# Mutating a nanobody against a VapC family toxin

The nanobody covered a largely helical surface of a type II toxin-antitoxin system VapC family toxin from Synechococcus elongatus. Leucines and a tyrosine formed a hydrophobic patch there, bordered by acidic side chains, an arginine and exposed backbone. All structures and effects on binding were computed rather than measured, and may be mistaken.

Target sequence: MIQLLIDTHILVWYLQADHHLDAKTAELLEDTRYDLNVSIVSIWEMAIKSGLGKLSLTIEFKDLKDLLGRLSIAVLPVEFEDIHEYLNLPFFNDHRDPFDRMLIAQSMRRSLRIVSNDSSFDLYNVDRIWI

Starting nanobody: QVQLQESGGGLVQAGGSLRLSCAASGGTSRIFAMGWFRQAPGKEREFVAASNRRKGSTYYADSVRGRFTISRDNAKNTVYLEMNSLKPEDTAVYYCAASSHPIAYFERPEEWEFWGQGTQVTVSS

Modelled complex:
Amino acid sequence: MIQLLIDTHILVWYLQADHHLDAKTAELLEDTRYDLNVSIVSIWEMAIKSGLGKLSLTIEFKDLKDLLGRLSIAVLPVEFEDIHEYLNLPFFNDHRDPFDRMLIAQSMRRSLRIVSNDSSFDLYNVDRIWI
Amino acid sequence: QVQLQESGGGLVQAGGSLRLSCAASGGTSRIFAMGWFRQAPGKEREFVAASNRRKGSTYYADSVRGRFTISRDNAKNTVYLEMNSLKPEDTAVYYCAASSHPIAYFERPEEWEFWGQGTQVTVSS
């Protein structure tokens, strides 16, 4: 199975049936050839944004773990090796968002393809998919 | 507004089979989950089976596992319930349900957004 890592915005759009996620990307996420993964740091980022009023989730946060299980979306922990890869990431033009950098580190270390509309990920040795 | 149309109900002898179908139409929302509930006279509506768009995952109530099969045609927004080895206890009105959002707890009727009018299934002994 080809392993995908989905970024935080893609996860939110998918869970909420948001129109920003076009049909082709939704079909990619529903294709049986792929296993979907989300990082625990994306879950943490969602919690931060929700607590700040910057993200309005339609489901209760307490139900999120069960929902991800129902969708067969695995939550990846942060391992020491991910942190080591993170430490070694080069800096390009003030690209300093720690959540994005951890996603990049996990993608590289674990050989995951990343689903994201953020072209700044292309500065790194990652396989980015955006349709 | 999404509308659900069930078909395929009827009268059948115990041990027999029926196939229910439910087509979703109208609205602009993508249908994420589709499923079936049933309600016998004097009882609460109970979960039967559900299917998600993600990987075509299927879920069943224990009372029907191994006898009923849910399947889905995502292109047609249609869900099917193949009911085999029917028992008199399966007699109920069967309701199609759907949601544009993922559902954590399929067994809870309040989690489902759209409902059909129901189709009667009667299993005689």

Residues are numbered sequentially along each chain, without an antibody numbering scheme. Each mutant was made from, and compared with, the best design so far.

## 1. R30G and A104N

This pair was predicted to be harmful and was dropped. In the binder, R30 of CDR1 had formed a salt bridge with target E30, while A104 of CDR3 lay against target L67 and hydrogen-bonded through its backbone to target R70. The mutant could not be placed reliably, so lost charge or crowding by asparagine remained only possible causes.

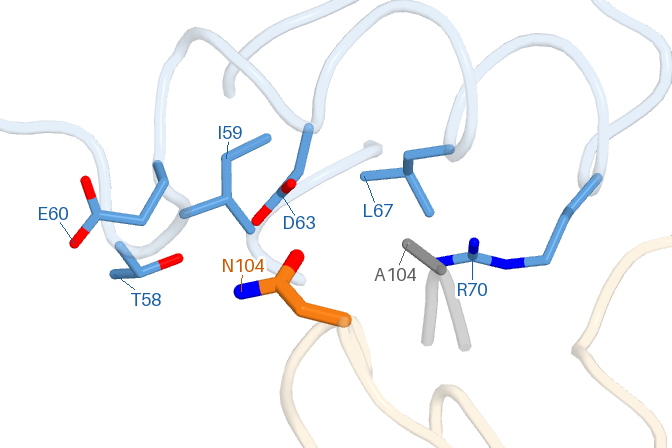
A104N is shown near target D63, L67 and R70, with the old side chain gray, the new one orange and target residues blue. These views use one predicted model apiece and draw its polar contacts as dashes; the text follows the consensus of the predictions, so the two can differ.

## 2. R54L and H101P

The mutant ranked far higher and became the best design so far. In CDR2, R54 had hydrogen-bonded to the backbone of target L29 and L71; leucine instead rested against target E30 and L71. In CDR3, H101 had only grazed target Q16 and A17, whereas proline settled against A17. Proline may also have stiffened the loop, but this comparison could not divide the credit.

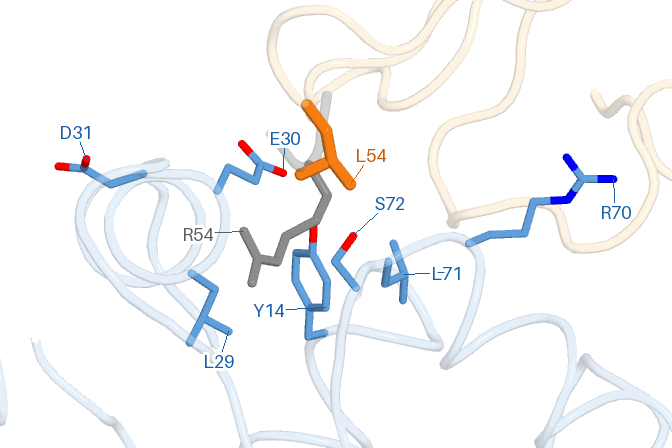
R54L is shown with target Y14, L29, E30 and L71.

## 3. F32N

The predicted effect of F32N was positive, and it was carried forward. The CDR1 phenylalanine had touched target L71, while asparagine hydrogen-bonded to target Y14. Binder N52 now met L71, and binder L54 reached target Y14 and L36. The smaller residue probably supplied a polar partner for the tyrosine while letting CDR2 cover the hydrophobic patch.

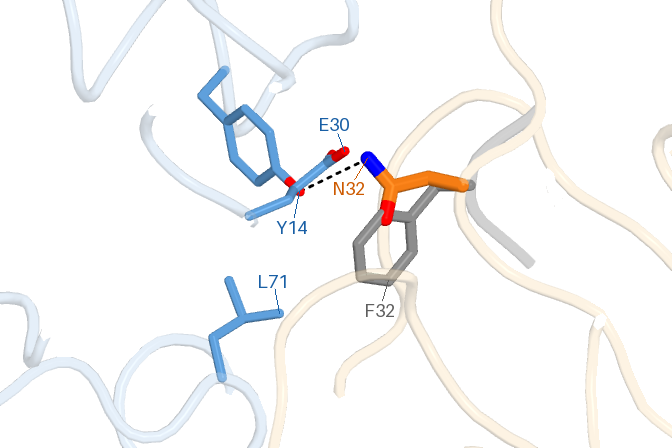
F32N is shown with target Y14, E30 and L71.

## 4. S57N

S57N ranked lower, so serine stayed. This CDR2 residue had just brushed target R70; asparagine lay against it and hydrogen-bonded to its backbone. The added contacts did not explain the decline.

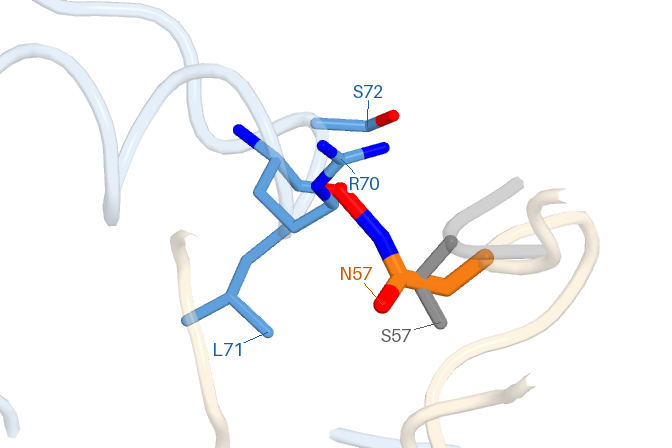
S57N is shown with target R70, L71 and S72.

## 5. G56L

G56L was predicted to be damaging and was not kept. The CDR2 glycine had lightly touched target R70 and S72, but leucine found no stable partner, and neighbouring binder K55 lost its hold on target T32. Glycine allows backbone angles that other residues resist, so replacing it may have distorted the loop.

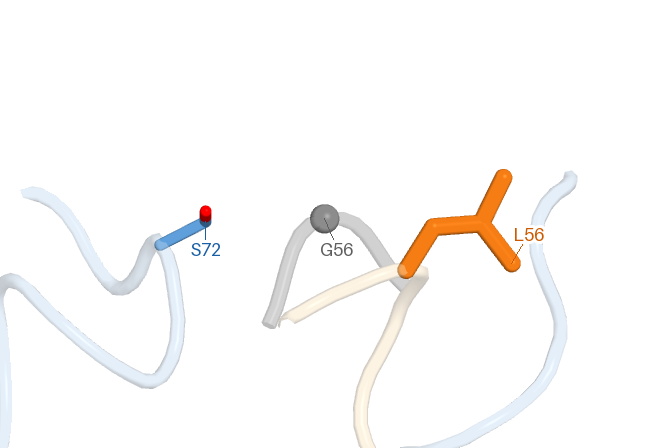
G56L is shown with target S72.

## 6. K55I

The predicted effect of K55I was strongly negative, and lysine was retained. In CDR2 it had leaned on target T32, hydrogen-bonded to the backbone of T32 and Y34, and formed a salt bridge with target D35. Isoleucine has neither the charge nor the polar tip for such a role, which may be why the mutant had no dependable modelled position.

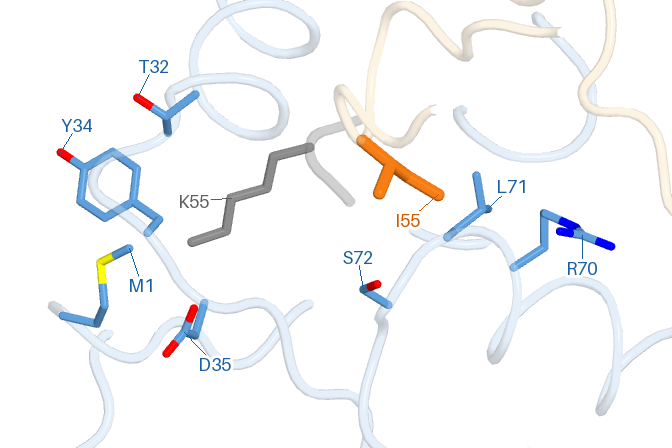
The K55I mutant is laid onto the earlier design's pose, near target T32, Y34 and D35.

## 7. R53N

R53N was predicted to be harmful and was set aside. Both side chains at this CDR2 position touched target E30, but arginine's salt bridge became a neutral hydrogen bond. The acidic residue seemed to prefer a long, positively charged partner.

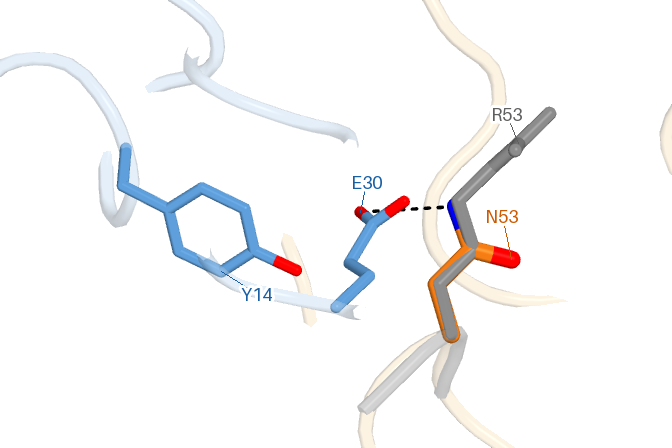
R53N is shown with target Y14 and E30.

## 8. L54R and S57N

Together these were predicted to be harmless, with no clear gain, so the best design so far stood. L54 had nestled among target Y14, E30, L36, L71 and I73. Arginine kept E30 and L36, reached target T32, and hydrogen-bonded to the backbone of target L29 and Y34. Binder N57 bonded to target S72, while binder K55 let go of T32. Since S57N alone had ranked lower, arginine apparently offset its cost.

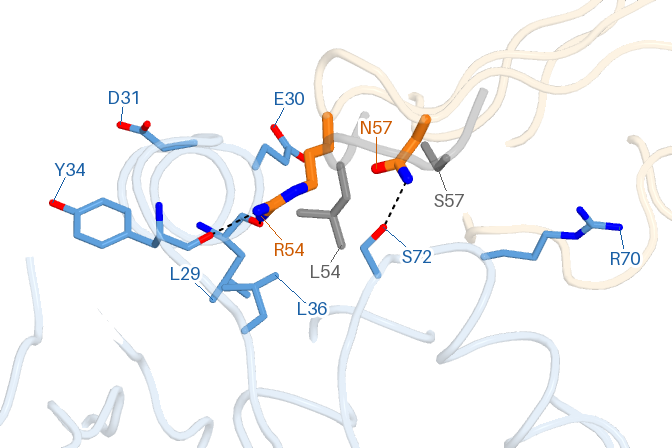
L54R and S57N are shown with target L29, Y34, L36, R70 and S72.

## 9. I103L

I103L was predicted to be tolerated, ranking about the same, and was not adopted. Either isomer at this CDR3 position only skimmed target L67 and R70, although binder A104 gained contact with target D66. With so little contact at position 103, branching probably mattered little.

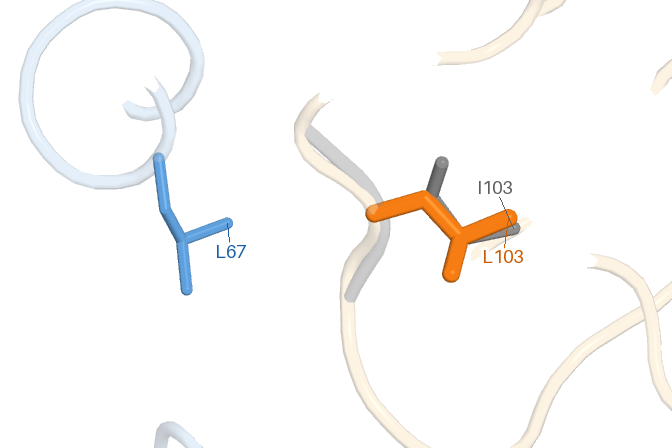
I103L is shown with target L67.

## 10. P101L

This mutant ranked far lower, and proline remained. Leucine still touched target A17, while binder R30 lost contact with target A26. That small difference hardly explained so large a drop, suggesting that proline's value lay in shaping the CDR3 backbone.

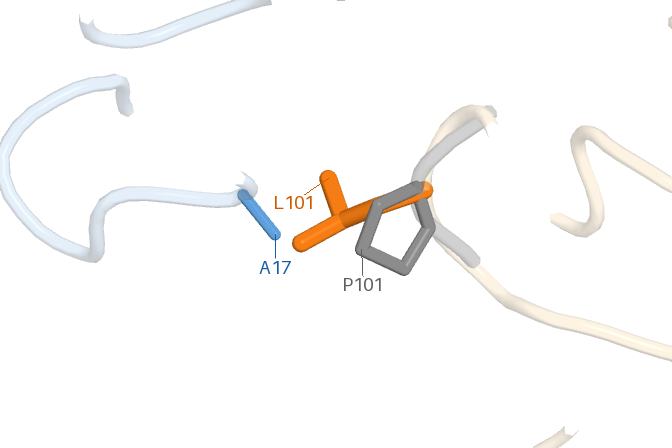
P101L is shown with target A17, with the old binder laid onto the new pose.

## 11. G56H and Y105R

The pair was predicted to be very damaging and was discarded. Histidine, like leucine at position 56, made no lasting target contact, and binder K55 lost its links to target T32 and D35. In CDR3, Y105 had both lain against and hydrogen-bonded to target D63 and D66. Arginine formed a salt bridge with D63, but left D66 and approached the like charge of target K62. Either mutation could have contributed.

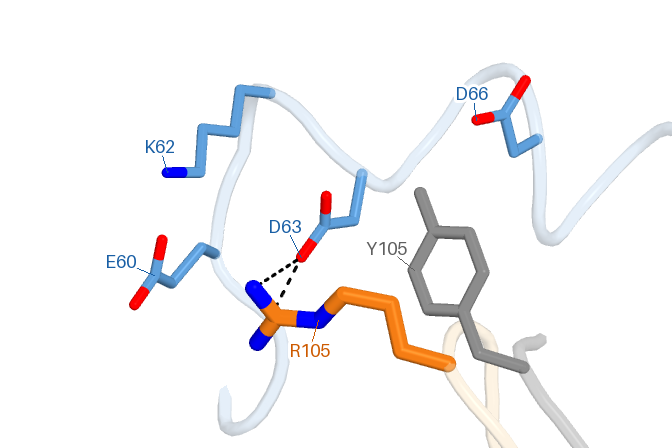
Y105R is shown with target E60, K62, D63 and D66.

## 12. N52D and Y105K

Here the predicted effect was strongly negative, and neither mutation was kept. In CDR2, aspartate traded N52's contact with target L71 for a salt bridge to target R70. Lysine at 105 scarcely reached target D63 and D66, and binder K55 again lost T32 and D35. Complementary charges apparently could not replace the original fit, though neither mutation was tested alone.

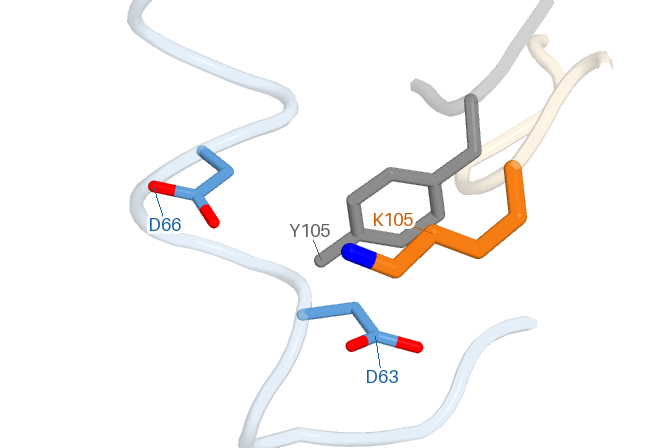
Y105K is shown with target D63 and D66.

## 13. L54R and Y59L

This combination was predicted to be advantageous and became the best design so far. Arginine gave up some of leucine's hydrophobic contacts but stayed against target L36 and L71, hydrogen-bonding to the backbone of target L29, L71 and S72. At CDR2 position 59, tyrosine and leucine alike only grazed target R70. Binder S57 now met R70, and binder P101 reached target Q16.

The backbone bonds plausibly helped, but the two effects were not separated. Arginine's return also suggested that H101P had driven the gain in mutant 2.

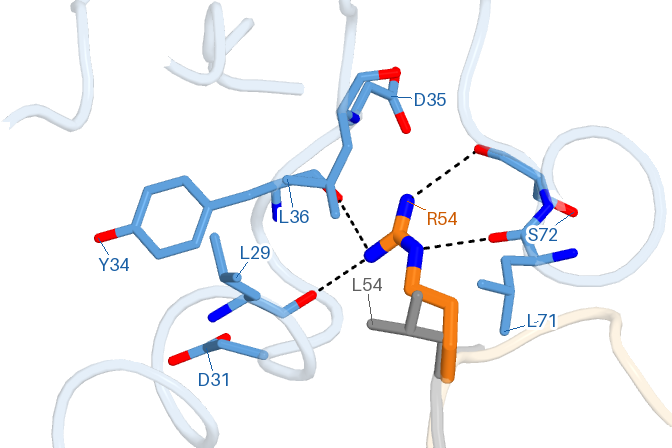
L54R is shown with target L29, L36, L71 and S72.

## 14. S57F and L59V

The mutant ranked far lower and was not carried forward. Phenylalanine kept serine's contact with target R70 and added target G69, while valine sat more closely against R70 than leucine had. These contacts did not account for the loss, though bulk at 57 may have strained CDR2.

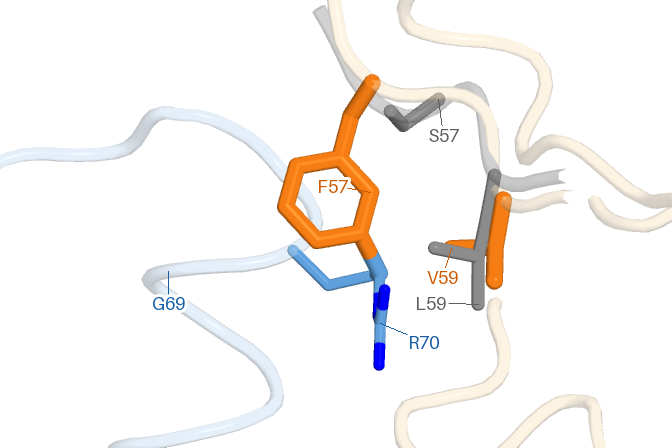
S57F and L59V are shown with target G69 and R70.

## 15. S57N

S57N was predicted to be harmful in this background too, so serine stayed. Asparagine preserved the contact with target R70 and again bonded to its backbone. The contacts offered no explanation, but the repeat suggested a preference for a small side chain.

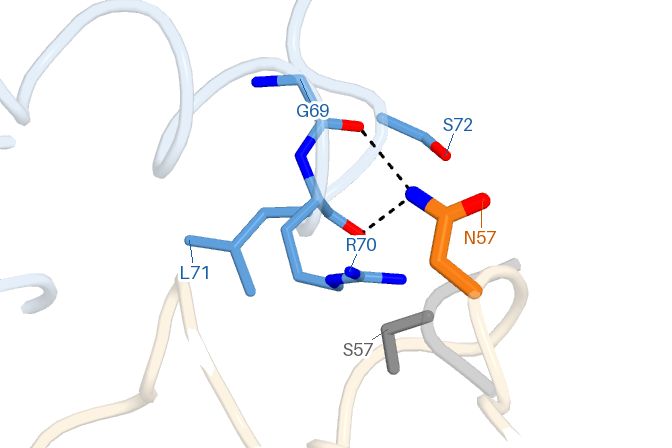
S57N is shown with target G69, R70, L71 and S72.

## What the predictions favored

Mutant 13 was the best design overall, ranking far higher than the start with a confidently modelled interface. It carried F32N, Y59L and H101P, with position 54 restored to arginine.

Final nanobody: QVQLQESGGGLVQAGGSLRLSCAASGGTSRINAMGWFRQAPGKEREFVAASNRRKGSTLYADSVRGRFTISRDNAKNTVYLEMNSLKPEDTAVYYCAASSPPIAYFERPEEWEFWGQGTQVTVSS

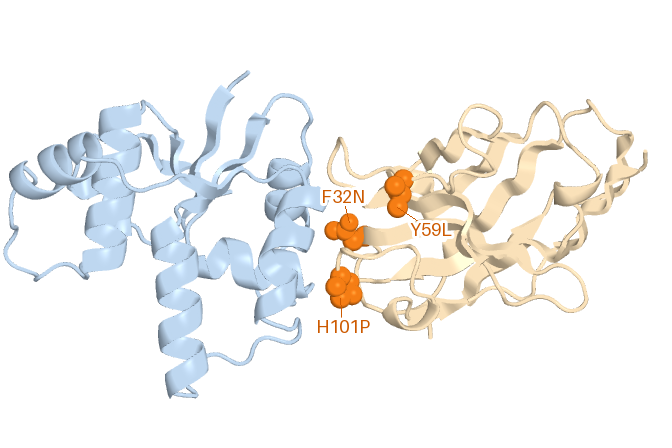
The final complex is shown with the target pale blue, the binder pale orange and side chains that differ from the start as orange spheres.

The predictions favored covering target L15, L67 and L71 with compact residues such as binder P102 and A104, with binder F106 against target R70; of these, only A104 was mutated, and never alone. They also favored proline at binder 101 and a small polar residue at 32, facing target Y14.

Around that patch, they favored long basic side chains: binder R53, and possibly R30, beside target E30, and K55 at target T32 and D35. Binder 54 accepted leucine or arginine, the latter reaching exposed target backbone. Tyrosine appeared to suit binder 105, opposite target D63 and D66.

The predictions argued against replacing binder G56 or P101, removing the charge at 53 or 55, and enlarging S57. Mutants with a basic residue at 105 also fared poorly, though each carried a second mutation. An extra hydrogen bond or salt bridge was not in itself enough to improve predicted binding.